Mutations in a minibinder against a Bacteroidota peptidase A2 domain protein

The target was a peptidase A2 domain-containing protein from Bacteroidota, and the sequence used may be a single domain of it.

Target sequence: MKHKIPLHIIELEAQNFHVFVDMEINGTTCRLLVDTGASKTVFDAERVLRFVSEQKITSHESKSVGLGATNMETKAATIKNITAKKFKRKKMEVAILPLAHVNTTYAVLEIPEIDGVLGSDFLMKYRAVIDFGNAQLVLTKRK

The site included the target's Asp35–Lys40 and Met72–Thr74 loop segments, nonpolar strand residues such as Leu33, Val42, Leu97 and Val117, and a helix bearing His101 and Val102.

The starting binder had 63 residues: EVALMKTPDGVYFIFDDGRELEFETEEDAKEFIRKNYGEELAERLVKAVKSMRGFPPSIIFVN

Computed backbone of the complex, before any changes:
């Protein structure tokens, strides 16, 4: 099944293009940068609270770190009811990092703030095609 | 797991163990990495830092 989702492609200086997709999470609009330079899908540490409660961010995985050599250094959350057009996903795990510096830089460049970054994990999972010609993100769900 | 980020204005971040470390230059980030991590992990982190672009932001998770 293929799903075509509108992209917002913004040219800044000298052929620097930023590619954004709007989705909904639990019915709340979410702006994501489509970013092949991000290895994981990441939500901003403060803006993620628009989609999940704070206690669900810190409830279990960060507490289990500390015995042995491996640490769990990054926060995570489960976001639910992700939709865009007819594309639907019940839930997914996302990493949480502070993206305030990115959004401050974007504000100086007059780019709208983002809630997160749609990374390679998501793009590969759904066999994404970034269609610049039609300004569409094409996602394929497996049956 | 250590997360690295390069922002569009060229700033480097290292996210490690709940810390957010900010560096204005690639060289400062690499110097910190070499000083603060074991040789194998430091090599992978430095290699990742060298590959990063700020546009779009690079965000790389390294073990």

None of these binders was made or assayed, so all structures and binding effects are predictions. Each candidate was built from, and compared with, the best design so far, called the reference. Mutations always refer to the binder.

1. Glu1→Asp/Asp16→Glu/Phe61→Leu was applied to the starting design. Glu1 formed a salt bridge with target Lys40 and a hydrogen bond to Thr74, while Asp16 lay near the like-charged target Glu73. Phe61, on the fourth strand, packed against target Lys40, Val42, Thr74, Ala95 and Leu97. The result was a large predicted loss, with no reliable binding pose. A shorter acid and a smaller hydrophobic side chain may both have fallen short of their partners.

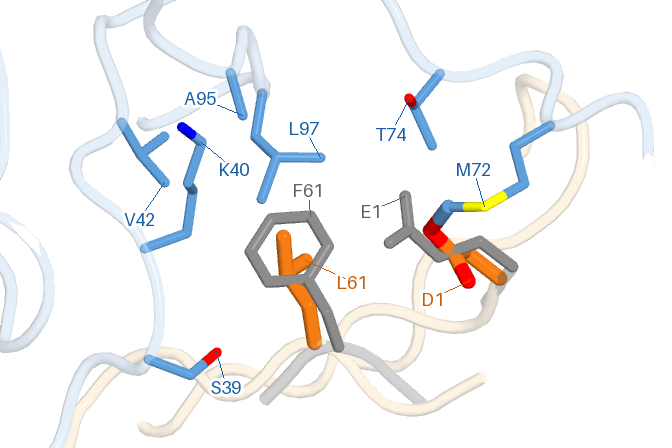
Phe61→Leu and Glu1→Asp near target Lys40, Val42, Thr74 and Leu97, with old side chains in gray, new ones in orange and target residues in blue. Dashes in these pictures mark polar contacts in a single prediction; some don't hold up in repeat predictions, and the text doesn't count them.

2. Glu1→Lys/Phe13→Val/Phe61→Leu altered two of the same positions, along with a second-strand ring that rested on target His101. This combination was computed to be highly unfavorable, and the binder could not be placed with confidence. Charge reversal beside target Lys40 and the removal of two aromatic rings were all plausible causes.

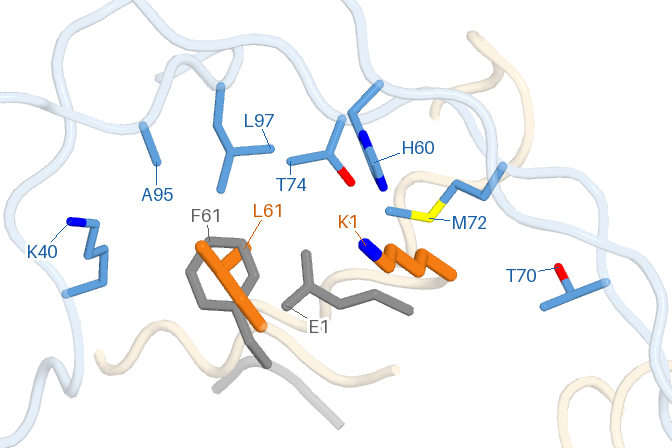
Phe61→Leu and Glu1→Lys with target Lys40, Thr74, Ala95 and Leu97.

3. Ala3→Ser/Thr7→Ser/Phe15→Leu involved the first two strands. Ala3 packed against target Leu97, Phe15 covered Leu97 and Pro98, and Thr7 grazed target His101 and Val102. A large predicted loss followed, leaving the pose uncertain. Adding a hydroxyl and removing a ring may have spoiled the nonpolar packing around target Leu97.

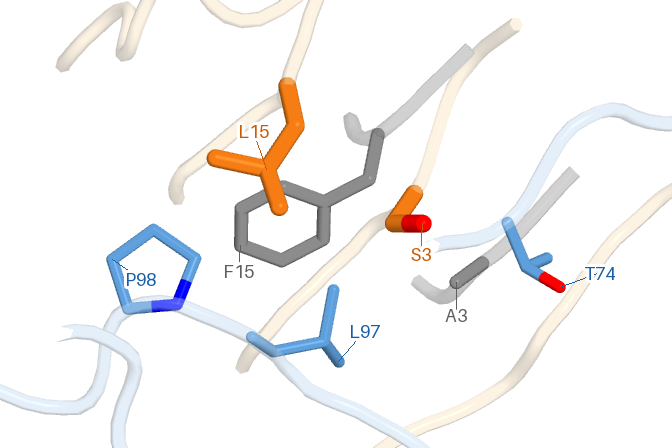
Phe15→Leu and Ala3→Ser beside target Thr74, Leu97 and Pro98.

4. Asp16→Ser/Glu20→Leu replaced the acid near target Glu73 and a third-strand acid that only brushed target Pro98. Predicted binding was essentially unchanged, and the starting design remained the reference. Ser16 found no stable partner, Leu20 stayed marginal, and binder Phe61 lost its packing on target Thr74. Removing the like-charge pair thus brought no net benefit here.

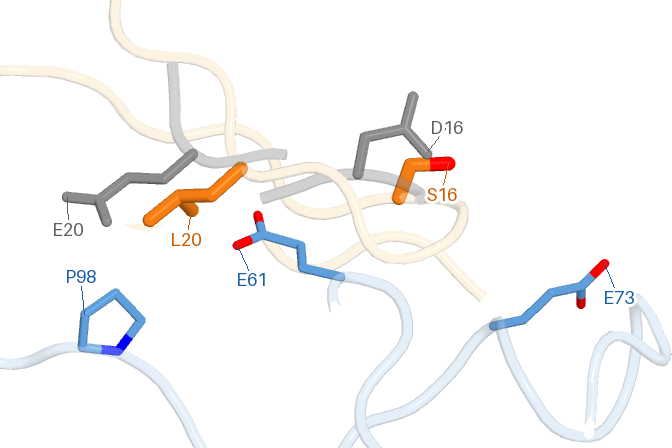
Glu20→Leu and Asp16→Ser near target Glu73 and Pro98.

5. Thr7→Ala/Asp17→Gly changed two peripheral residues, the first lightly touching target His101 and Val102 and the second, in a loop, lightly touching target Glu73. The pair gave a predicted gain and became the reference. Both new residues remained marginal, but binder Asp9 now packed against target His101. Glycine may have eased the turn or relieved repulsion from target Glu73, although its effect could not be separated from that of alanine.

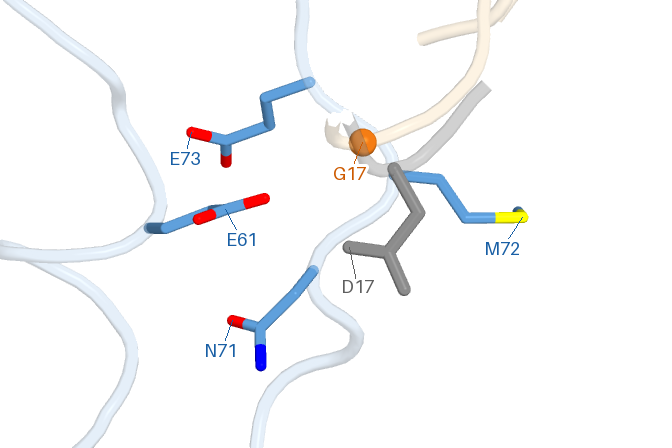
Asp17→Gly next to target Asn71, Met72 and Glu73.

6. Pro57→Asn replaced a loop residue that packed against target Leu33. This single mutation was computed to be favorable and was carried forward. Asn57 hydrogen-bonded to target Asp35, while binder Phe55 gained packing on target Thr36 and Gly37, and binder Ser58 on Gly37. Unlike proline, asparagine can donate hydrogen bonds to a carboxylate, and its freer backbone probably let the loop settle against the target.

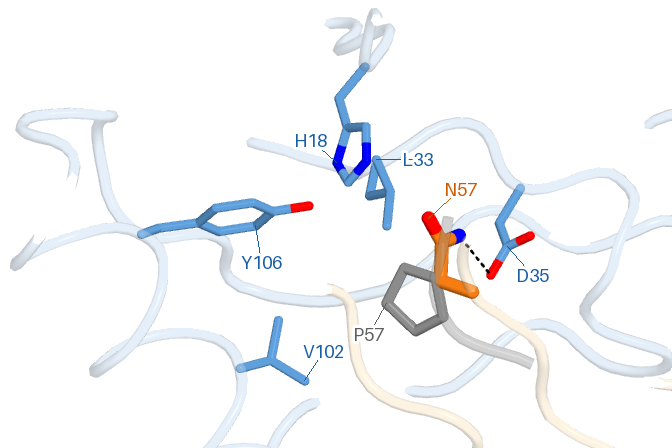
Pro57→Asn among target His18, Leu33, Asp35 and Val102.

7. In Ser58→Pro/Ile60→Leu, the original loop serine packed on target Gly37 and hydrogen-bonded to its backbone, whereas the fourth-strand isoleucine merely skimmed target Gly37 and Ser39. The computed effect was neutral, so neither mutation was kept. Pro58 gave up the hydrogen bond and Leu60 stayed peripheral, but binder Asn57 gained packing on target Leu33, possibly in compensation.

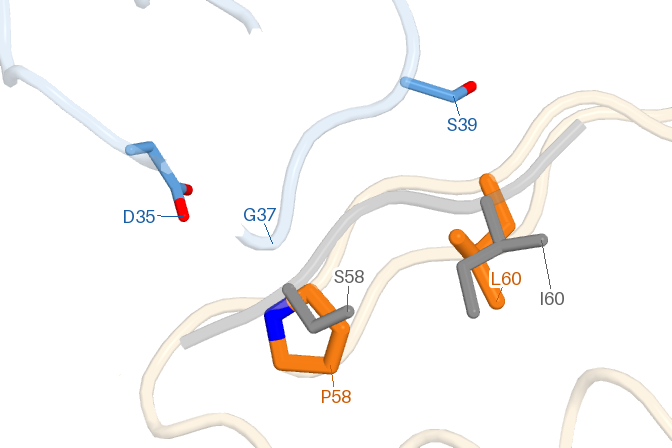
Ser58→Pro and Ile60→Leu alongside target Asp35, Gly37 and Ser39.

8. Glu22→Gln/Ala29→Leu/Ile60→Leu combined the same mutation at position 60 with two others. Glu22 had only faint contact with target His101, and Ala29, in the first helix, had no lasting contact with the target. A predicted gain made this candidate the reference. The contacts were unchanged and did not explain the result, which might have reflected better packing within the binder.

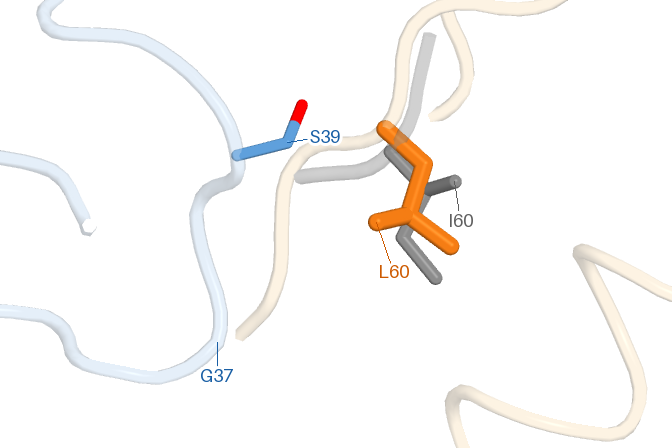
Ile60→Leu beside target Gly37 and Ser39.

9. Lys50→Glu reversed a charge in the second helix, at a position with no consistent target partner. It made no appreciable difference to predicted binding and was not retained. Glu50 also stayed clear of the target, which probably explained why either charge was tolerated.

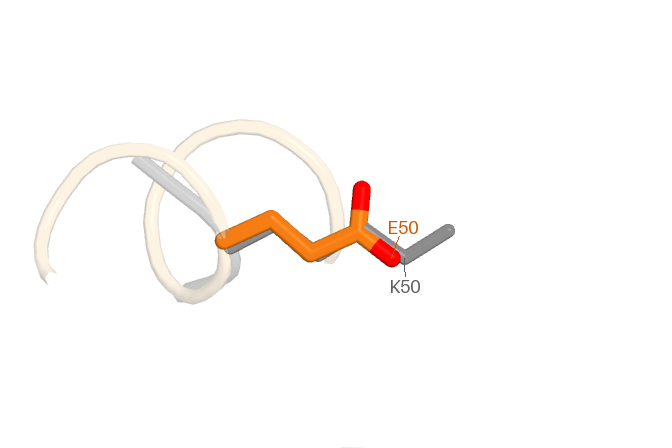
Lys50→Glu, with no target residue near enough to be drawn.

10. Glu1→Ala/Phe13→Ala/Glu20→Lys replaced the polar partner of target Lys40 and Thr74, the ring on target His101, and a glutamate that by then packed against target Pro98. Together they produced a large predicted loss. Ala1 made neither the salt bridge nor the hydrogen bond, Ala13 lost stable contact, and Lys20 only grazed target Pro98 and His101. Several interactions disappeared at once, and their costs probably added up.

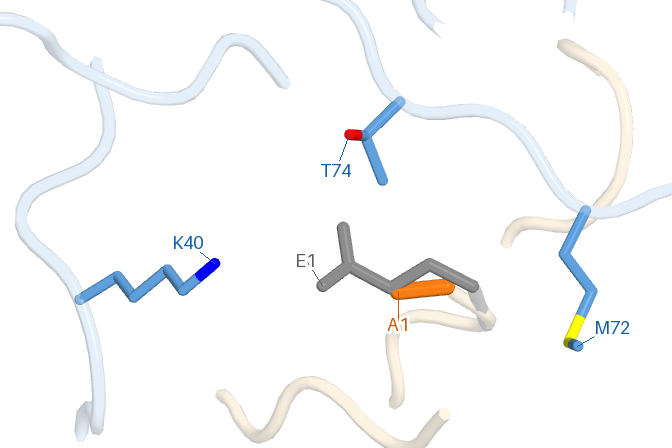
Glu1→Ala near target Lys40, Met72 and Thr74.

11. Ser58→His exchanged the small residue bonded to the backbone of target Gly37 for an imidazole. The mutation was computed to be unfavorable. His58 packed on and hydrogen-bonded to target Asp35 and made a backbone hydrogen bond with Gly37, while binder Phe61 gained one to target Ser39. However, binder Asn57 lost its bond to target Asp35, and binder Phe55 left target Thr36 and Gly37. The bulkier side chain apparently gained its contacts at its neighbors' expense.

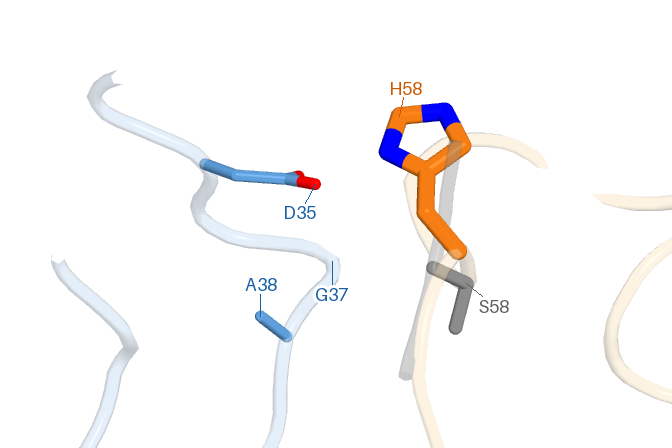
Ser58→His with target Asp35, Gly37 and Ala38.

12. Asp16→Ile/Ile59→Lys changed one residue at the fringe of target Met72 and one in the fourth strand. Ile59 made backbone hydrogen bonds with target Gly37 and Ser39 and packed against Ala38, Val42 and Val117. The predicted loss was large, and no dependable pose emerged. Burying a charge among nonpolar residues was the likelier cause, since position 16 had tolerated serine in candidate 4, but Ile16 could not be excluded.

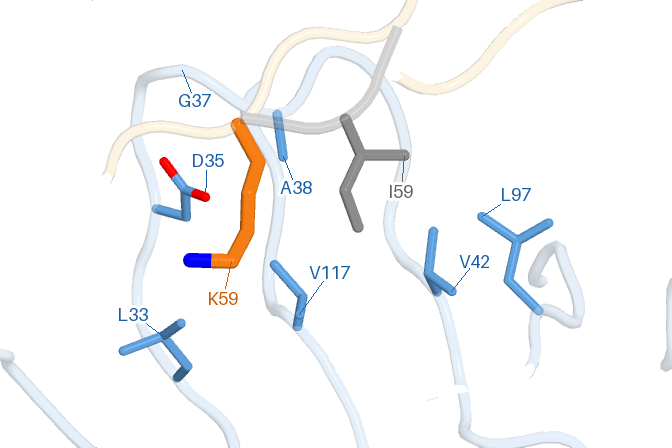
Ile59→Lys amid target Leu33, Ala38, Val42 and Val117.

13. Val2→Ile enlarged a first-strand side chain that lay against target Met72. Computed binding stayed about level, and the reference stood. Ile2 made the same contact, suggesting that valine already supplied the useful nonpolar surface.

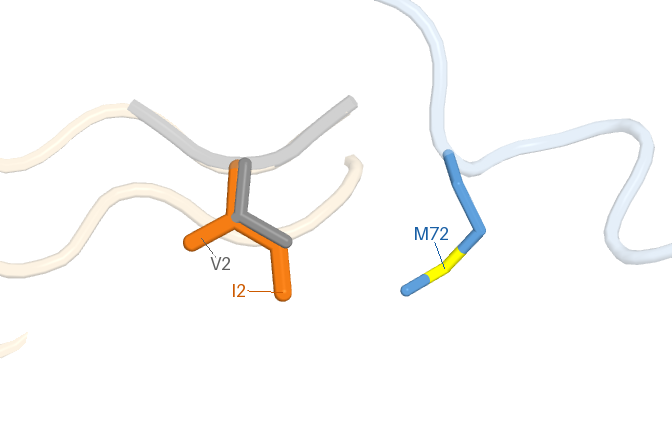
Val2→Ile against target Met72.

14. Phe32→Tyr added a hydroxyl to a first-helix residue without a regular target contact. The predicted effect was negligible, and the mutation was set aside. Tyr32 likewise stayed off the interface, so its hydroxyl presumably had nothing to add there.

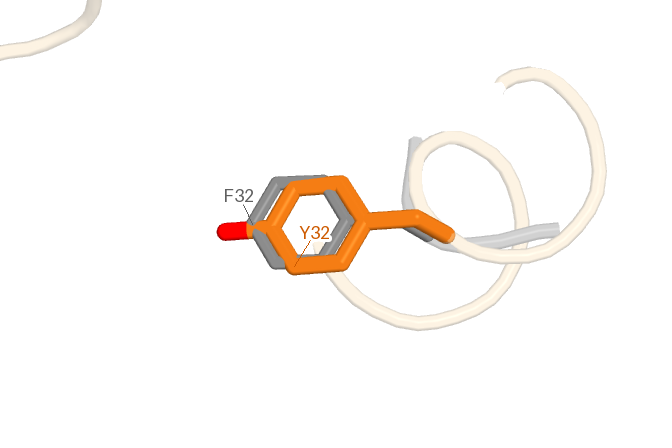
Phe32→Tyr, with no target residue within drawing range.

15. Arg44→Lys/Phe55→Met/Ser58→Pro affected the second helix and the following loop. Arg44 made no persistent target contact, Phe55 packed on target Thr36 and Gly37, and Ser58 hydrogen-bonded to target Gly37. The set was computed to be favorable and became the reference. Lys44 stayed off the interface, Met55 retained target Gly37, Pro58 touched it only lightly, and binder Asn57 lost its bond to target Asp35. Binder Pro56, however, now packed on target Thr36 and Gly37 and formed a backbone hydrogen bond with Gly37. A reseated loop may have accounted for the gain, though no single mutation could be credited.

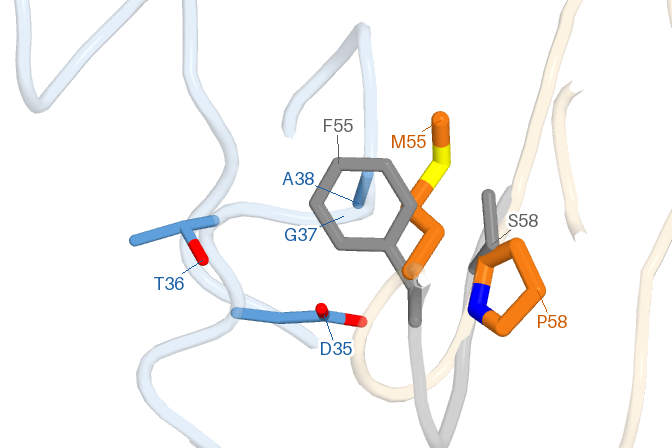
Phe55→Met and Ser58→Pro along target Asp35, Thr36, Gly37 and Ala38.

16. Glu1→Leu/Ala7→Gly/Pro58→Asp replaced the glutamate that bound target Lys40, Thr74 and the Met72 backbone. Ala7 sat at the edge of target His101 and Val102, and Pro58 at the edge of target Gly37. A large predicted loss resulted, without a trustworthy pose. Leucine cannot form the salt bridge, glycine may have loosened the strand, and aspartate may have been repelled by target Asp35.

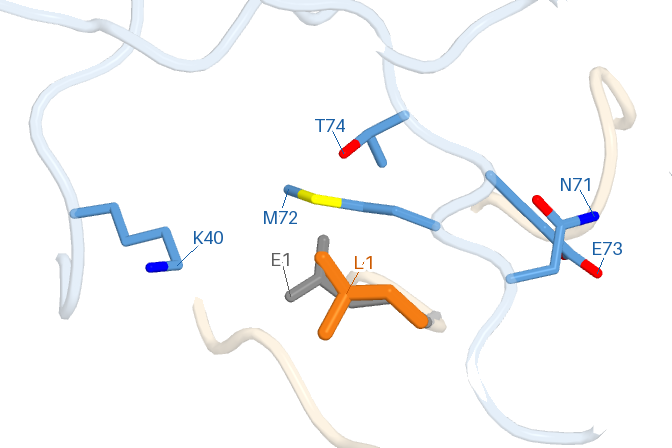
Glu1→Leu near target Lys40, Met72, Glu73 and Thr74.

Candidate 15 was the best design overall, with a confidently modelled interface and a large predicted gain over the start. It carried Thr7→Ala/Asp17→Gly/Glu22→Gln/Ala29→Leu/Arg44→Lys/Phe55→Met/Pro57→Asn/Ser58→Pro/Ile60→Leu.

Final sequence: EVALMKAPDGVYFIFDGGRELQFETEEDLKEFIRKNYGEELAEKLVKAVKSMRGMPNPILFVN

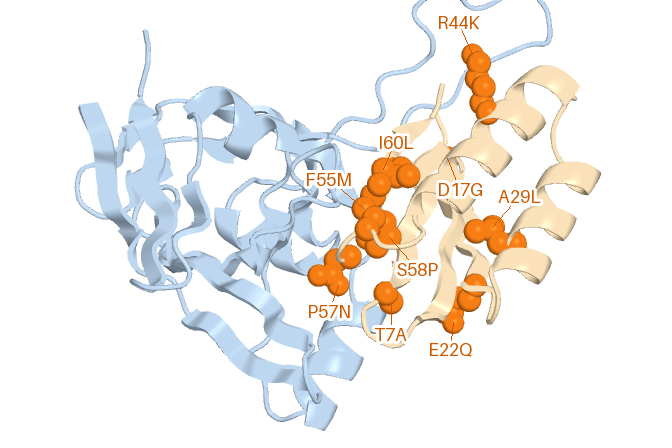
The final complex, with the target in pale blue, the binder in pale orange and side chains that differ from the start as orange spheres.

The predictions favored a nonpolar interface with a charged anchor at one edge. Binder Ile59 paired its backbone with target Gly37 and Ser39 and placed a hydrophobic side chain against Ala38 and Val117. The binder's aromatic Phe61 and Phe15 and small Ala3 surrounded target Leu97, its Phe13 and Met5 met target His101 and Val102, and its Glu1 engaged target Lys40 and Thr74. Every candidate that altered position 1, 3, 13, 15, 59 or 61 showed a large predicted loss, although none of these positions was changed alone.

The predictions also favored a binder loop at 55–58 lying closely along target Thr36 and Gly37, with asparagine preferred to proline at 57 and serine or proline accommodated at 58. They argued against histidine at 58 and, less directly, against a charge at 59, smaller replacements for the interface phenylalanines, and loss of the glutamate at 1.